The starting design is a nanobody (VHH) modelled against a helical stretch and adjoining loops of an antibiotic biosynthesis monooxygenase from the Terrabacteria group.

Target sequence: MVIEIAVITIVPGQEKDFEVAFEKARAYLAASPGCLSYQLTRCIEHPTRYVLRNEWATLADHTEVFRGSDAYQAYRDLVYPYYGAPPDVLHYHDVG

Starting nanobody: EVQLVESGGGLVQAGGSLRLSCVASGIDVSKVVLAWYRQPPGNERDWVATIFKSIILYADSVKGRFTVSRDNAKNTLYLQMNSLEPEDTATYYCWDFYDRIWGQGTLVTVSS

The two are predicted to dock like this:
Amino acid sequence: MVIEIAVITIVPGQEKDFEVAFEKARAYLAASPGCLSYQLTRCIEHPTRYVLRNEWATLADHTEVFRGSDAYQAYRDLVYPYYGAPPDVLHYHDVG
Amino acid sequence: EVQLVESGGGLVQAGGSLRLSCVASGIDVSKVVLAWYRQPPGNERDWVATIFKSIILYADSVKGRFTVSRDNAKNTLYLQMNSLEPEDTATYYCWDFYDRIWGQGTLVTVSS
Repeated sequence: MVIEIAVITIVPGQEKDFEVAFEKARAYLAASPGCLSYQLTRCIEHPTRYVLRNEWATLADHTEVFRGSDAYQAYRDLVYPYYGAPPDVLHYHDVG
Repeated sequence: EVQLVESGGGLVQAGGSLRLSCVASGIDVSKVVLAWYRQPPGNERDWVATIFKSIILYADSVKGRFTVSRDNAKNTLYLQMNSLEPEDTATYYCWDFYDRIWGQGTLVTVSS
């Protein structure tokens, strides 16, 4: 199991519309093989900043299977218009 | 190499119109996320509008007055600005989302 952390900055004023778009987009994450959980959070100190925390059974389930799927394209089309820049994405192991 | 070159800025009276152009090379404007930003004198860059495929988003301050379009044959993004107000005075920039590249900017001055 690996943890994906995606740091997302939303163009100002579009935060609520982004959250609505994400409610549609999350179905593609939920249906993806190896996606174990997902959580979208909004930064209190900087309200245009979000973190998407996903858990994947393996790194390849995210970076190859999901990222190579039609579901990823549909996900991207829904949320990317709201982003100021590509998200910063890294993967982590739980160290306890 | 990706390049974005903005043009069409100038001096215009309040209530007037201008059309800005952003000529791209090294990318296909029909396939990528592109945006217009503006930087008022002495201030930060503000988001104006984004286009991606069939989706176009506008900042609330410009809705109904500004229109984004593109000409795929010329690989060019446009910003049609109508009903201009003095607060629209800024340097306008084209933004390439994937490459994180700005154009050089084009100055729009709206006189009262």

Residues are numbered sequentially along each chain, not by an antibody scheme. The binder's CDR2 gathers around target Pro81, which meets Thr50, Phe52 and Ile55. Phe52 also reaches target Asp77, while binder Leu57 rests against target Tyr82. In CDR3, Phe97 lies against target Tyr80, Tyr83 and Ala85, and Tyr98 against target Arg76 and Tyr80. Framework Trp47 adds a contact with target Val11. All structures and outcomes described here are computed and remain to be confirmed by experiment.

## Candidate 1: K53R

The CDR2 change K53R scores below the starting design, which is the initial running best. Lys53 has no persistent contact with the target, and the arginine variant cannot be placed with confidence. The positive charge is preserved, and the contacts offer no explanation for the loss.

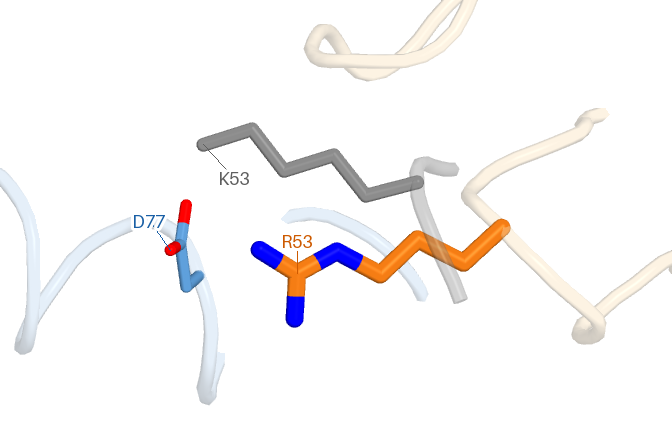
K53R near target Asp77, with the old side chain in gray, the new one in orange and the target in blue. Dashes in these pictures mark polar contacts in a single prediction; the text follows the consensus of the predictions, so the two can differ.

## Candidate 2: F52L

Also in CDR2, F52L is predicted to weaken binding greatly. Phe52 lies against target Asp77 and Pro81, whereas leucine leaves no reliable binding arrangement. Aromatic faces pair well with proline rings, so a smaller, branched side chain may be a poor substitute despite being hydrophobic.

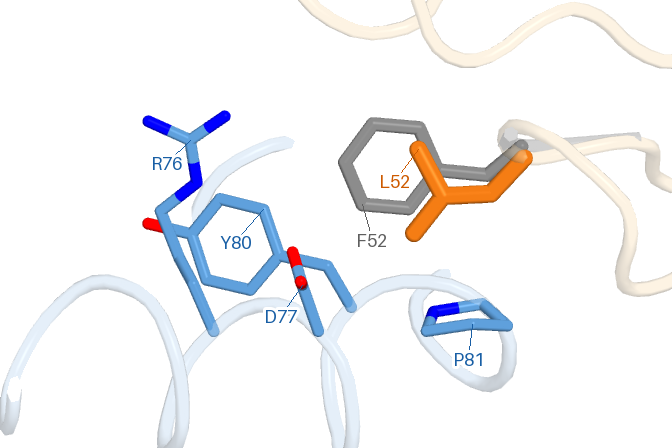
F52L overlaid on the earlier pose, with target Arg76, Asp77, Tyr80 and Pro81.

## Candidate 3: L57Y

L57Y comes out far behind in the prediction. Leu57, in CDR2, contacts target Tyr82, but with tyrosine the binder's placement becomes uncertain. The longer, rigid ring may not fit where leucine does, and leucine stays.

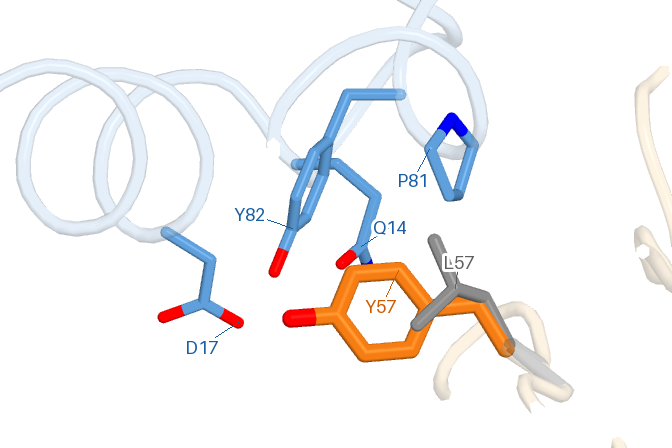
L57Y overlaid on the earlier pose, with target Gln14, Asp17, Pro81 and Tyr82.

## Candidate 4: Y98L

The predicted effect of Y98L, in CDR3, is strongly negative. Tyr98 meets target Arg76 and Tyr80, and no dependable model of the complex emerges with leucine. This suggests that the surface around Tyr80 needs a broad, flat partner.

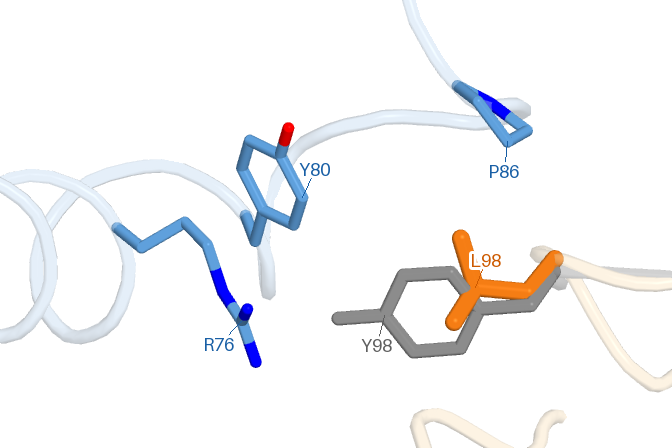
Y98L overlaid on the earlier pose, with target Arg76, Tyr80 and Pro86.

## Candidate 5: F52W

F52W is predicted to destabilize the complex. Tryptophan replaces the phenyl ring that meets target Asp77 and Pro81, and its own contacts cannot be assigned reliably. Taken with the leucine result, this suggests that ring size matters here as well as aromatic character.

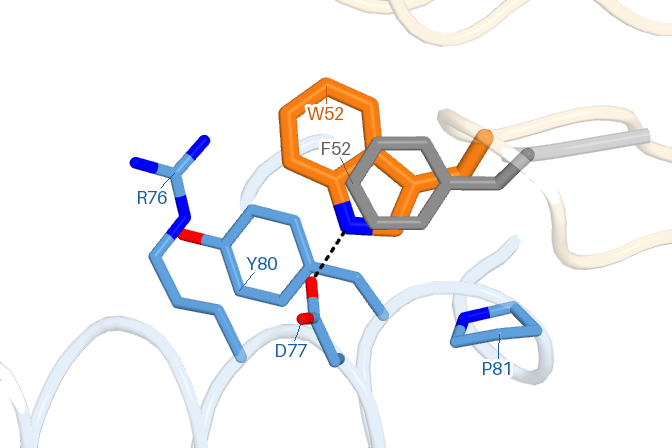
F52W beside target Arg76, Asp77, Tyr80 and Pro81.

## Candidate 6: V32I

In CDR1, V32I scores far below the running best, still the starting design. Val32 does not consistently touch the target, yet isoleucine leaves the binding arrangement in doubt. The contacts do not explain this, although the added bulk might disturb the nanobody's own loop packing.

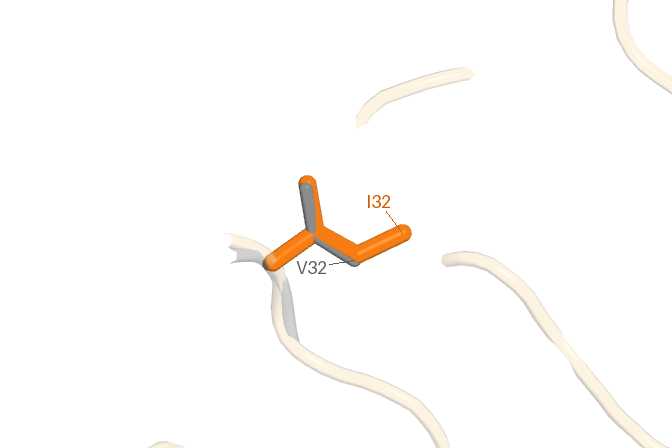
V32I overlaid on the earlier pose, with no target residue close enough to draw.

## Candidate 7: F97T

The CDR3 change F97T comes out ahead in the prediction and is carried forward. Phenylalanine spans target Tyr80, Tyr83 and Ala85, whereas threonine touches only Ala85. Because the design improves while this position gives up contacts, a plausible inference is that a compact side chain lets CDR3 settle more comfortably against the target loop.

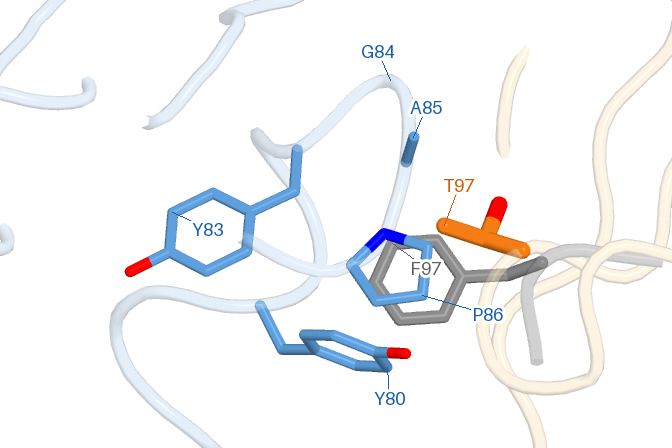
F97T beside target Tyr80 and the loop from Tyr83 to Pro86.

## Candidate 8: Y98F

Y98F is predicted to strengthen binding greatly, and it joins F97T in the running best. Before the change, Tyr98 contacts only target Tyr80. Phenylalanine keeps that contact and extends to target Tyr83, Pro86 and Pro87.

The two side chains differ only by a hydroxyl, which is costly to bury without a good partner. Removing it probably allows the ring to nestle among the target's tyrosines and prolines. Elsewhere, binder Lys53 now approaches target Arg76, a potentially repulsive pairing of positive charges that does not cancel the gain.

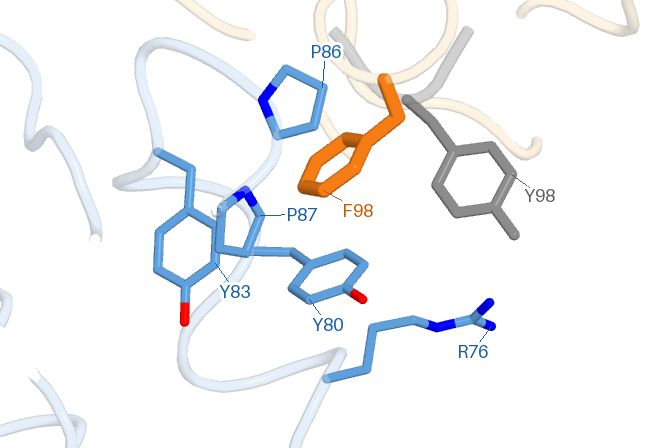
Y98F among target Arg76, Tyr80, Tyr83, Pro86 and Pro87.

## Candidate 9: T97W

T97W scores far below the running best. Where threonine touches only target Ala85, tryptophan spreads over Tyr80 and the loop from Tyr83 to Pro87, forming hydrogen bonds to the backbone of Tyr83 and Ala85. However, binder Phe98 loses target Tyr83 and Pro86, and binder Val33 loses its contact with target Tyr80. The large indole appears to compete for surface that its neighbours use better, so richer contacts at one position need not make a better interface.

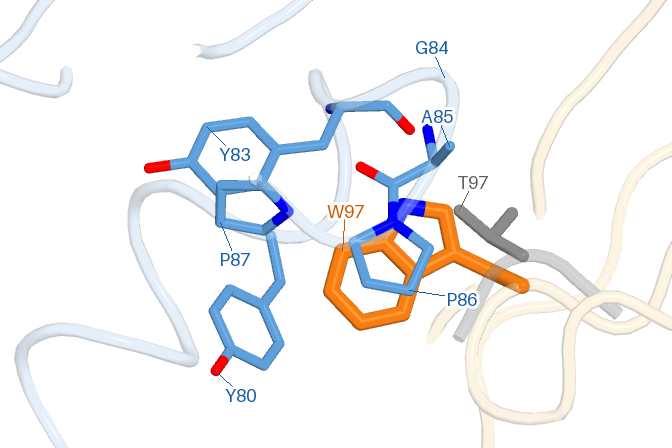
T97W beside target Tyr80 and the loop from Tyr83 to Pro87.

## Candidate 10: F52L

Repeated with the revised CDR3, F52L has a negative predicted effect. Phe52 now contacts both Tyr80 and Pro81 of the target, while leucine retains only Pro81. The ring's value probably lies in bridging these adjacent helical residues, and phenylalanine is kept.

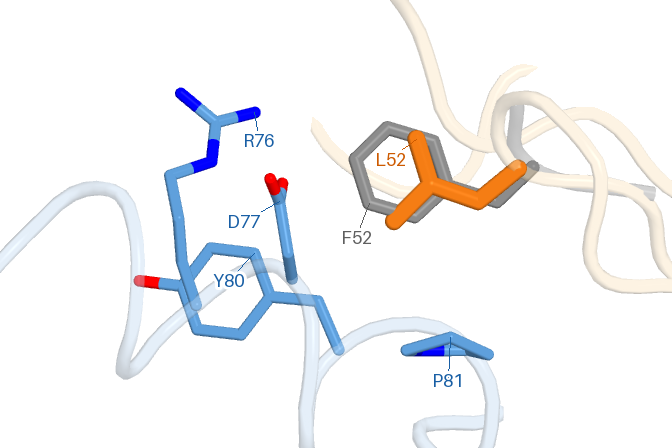
F52L beside target Arg76, Asp77, Tyr80 and Pro81.

## Candidate 11: R100H

R100H, in CDR3, is predicted to destabilize the complex substantially. Arg100 lies along target Pro86 and forms a salt bridge with target Asp88. Histidine loses the bridge and only grazes the proline. Being shorter and mostly uncharged at neutral pH, it probably lacks both the reach and the charge that suit this loop.

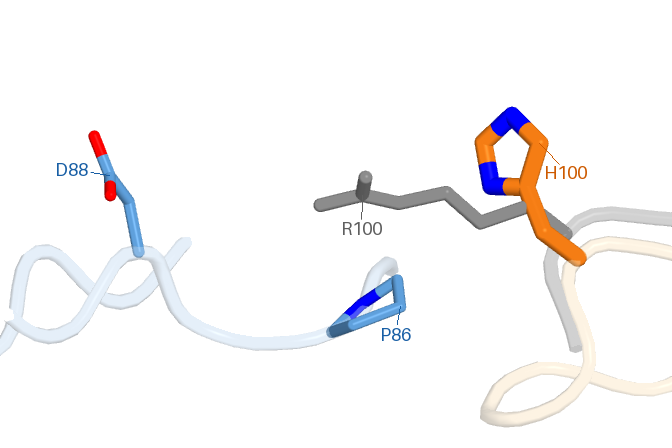
R100H near target Pro86 and Asp88.

## Candidate 12: T97K

With T97K, the design comes out far behind in the prediction. Threonine's contact with target Ala85 gives way to a complex that cannot be modelled confidently. A long, charged side chain is probably hard to accommodate against this largely nonpolar stretch, and Thr97 remains.

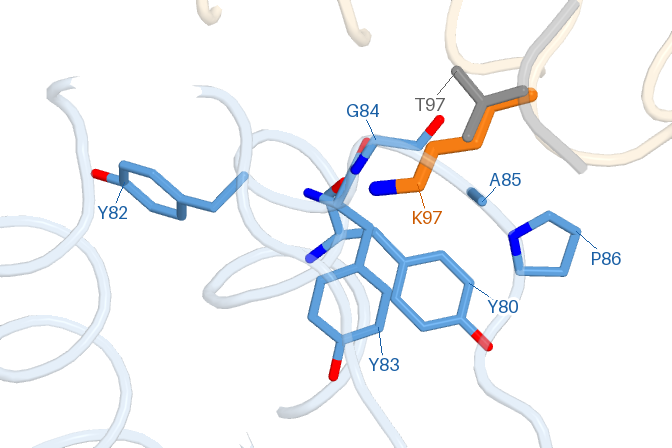
T97K overlaid on the earlier pose, with target Tyr80 and Tyr82 through Pro86.

## Candidate 13: T50N

The CDR2 change T50N is predicted to stabilize the complex and enters the running best. Threonine simply rests against target Pro81, whereas asparagine forms hydrogen bonds to the backbone of target Pro81 and Tyr83. Binder Thr97 also gains a contact with target Gly84. Even a surface rich in rings exposes polar backbone groups, and the asparagine amide seems to have the reach and geometry to satisfy them where the helix ends.

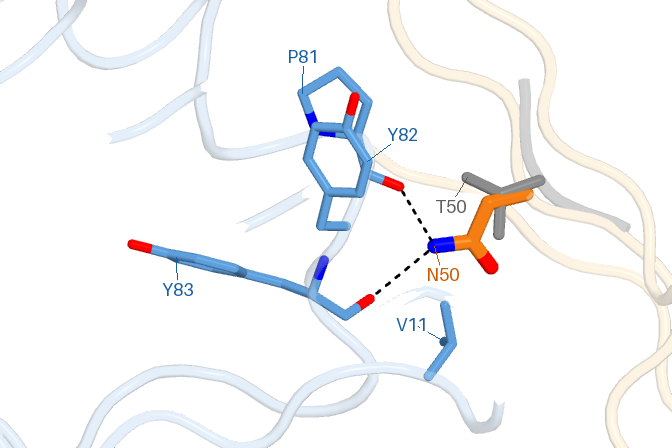
T50N beside target Val11, Pro81, Tyr82 and Tyr83.

## Candidate 14: V33P

In CDR1, V33P scores about level with the running best and is not adopted. Both valine and proline contact target Tyr80, suggesting that either small, nonpolar residue can serve. Binder Lys53 is no longer close to target Arg76, but relieving that pairing brings no evident net benefit.

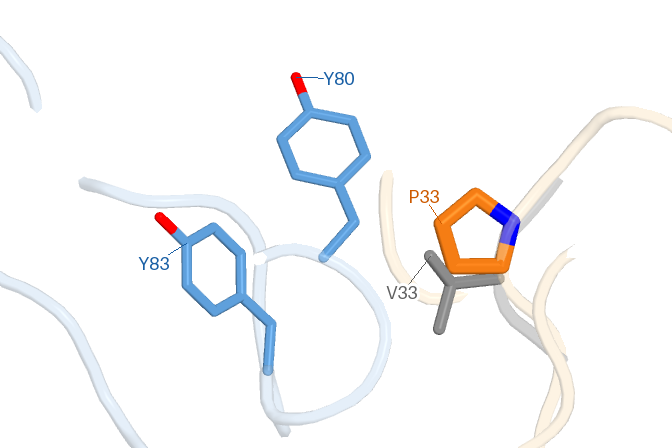
V33P beside target Tyr80 and Tyr83.

## Candidate 15: F98Y

Restoring tyrosine with F98Y is predicted to weaken binding sharply. Tyr98 gains a hydrogen bond to target Tyr80 and still touches Tyr80 and Pro86, but it loses phenylalanine's contacts with Tyr83 and Pro87. The new bond apparently cannot compensate for a less well seated ring, in agreement with the earlier Y98F result. Phe98 stays.

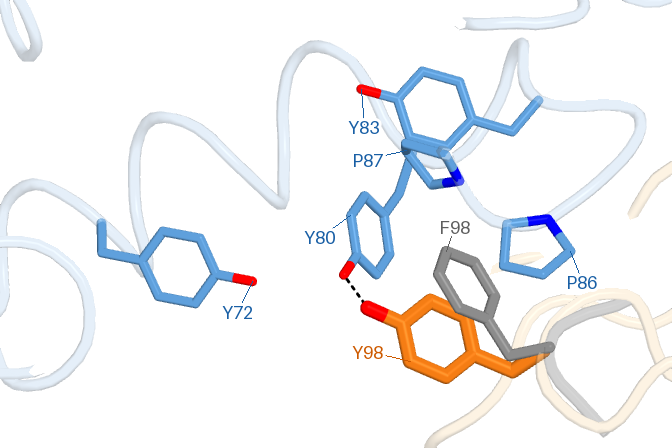
F98Y among target Tyr72, Tyr80, Tyr83, Pro86 and Pro87.

## Candidate 16: F52Y

The predicted effect of F52Y is roughly neutral, so the running best is unchanged. Tyrosine preserves the contacts with target Tyr80 and Pro81 and adds a hydrogen bond to target Gln73, while binder Lys53 ceases to lie near target Arg76. The six-membered ring seems to be what matters here, and the added bond may merely replace one to water.

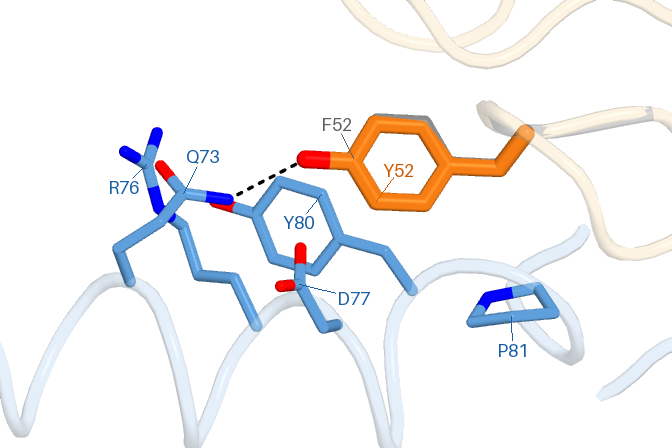
F52Y beside target Gln73, Arg76, Asp77, Tyr80 and Pro81.

## Candidate 17: T97E

T97E comes out far behind the running best in the prediction. Threonine contacts target Gly84 and Ala85, while the glutamate variant has no reliable placement. Since both charges fare poorly and both aromatic residues trail threonine, the position appears to prefer a small, neutral side chain.

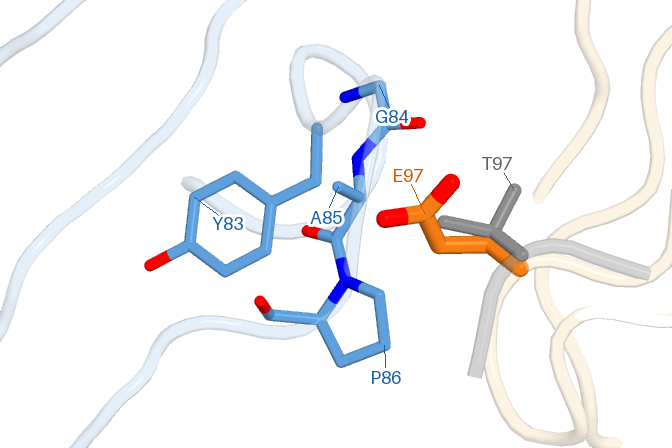
T97E overlaid on the earlier pose, with target Tyr83, Gly84, Ala85 and Pro86.

## The resulting design

The overall best is candidate 13, which carries T50N, F97T and Y98F. It scores far above the starting design, and its interface is predicted with confidence.

Final nanobody: EVQLVESGGGLVQAGGSLRLSCVASGIDVSKVVLAWYRQPPGNERDWVANIFKSIILYADSVKGRFTVSRDNAKNTLYLQMNSLEPEDTATYYCWDTFDRIWGQGTLVTVSS

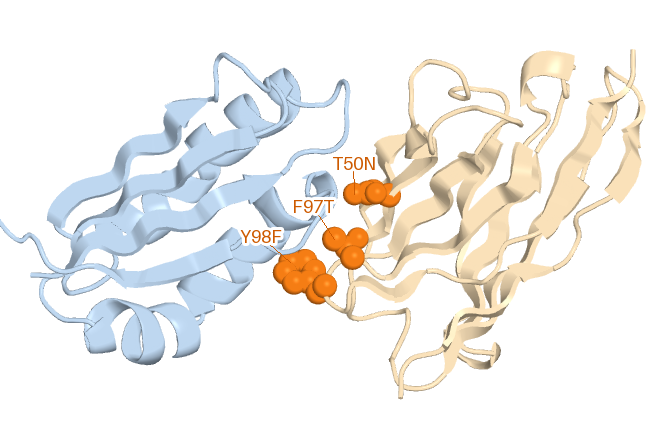
The final complex, with the target in pale blue, the binder in pale orange and the changed side chains as orange spheres.

The predictions favor a binder that fits closely around the target's tyrosines and prolines from Tyr80 to Pro87. In CDR3, this means phenylalanine at 98, a compact, neutral neighbour such as threonine at 97, and arginine at 100 against target Pro86, although its earlier salt bridge is not seen in the final model. In CDR2, it means asparagine at 50 to bond with the target backbone, phenylalanine or tyrosine at 52 across Tyr80 and Pro81, and leucine at 57 against Gln14, Pro81 and Tyr82.

Around this core, binder Lys53 forms a salt bridge with target Asp77 in the final model, and position 33 accepts valine or proline. Binder Trp47 and Ile55 supply further packing, and Trp95 bonds to the backbone of target Gly84, though alternatives to these three are untested.

The predictions disfavor bulk or charge at 97, a ring hydroxyl at 98, leucine at 52 or 98, tryptophan at 52, tyrosine at 57 and histidine at 100. Even the conservative V32I and K53R fare poorly in the starting design. Above all, they favor side chains that leave Phe98 fully seated over those that add hydrogen bonds at its expense.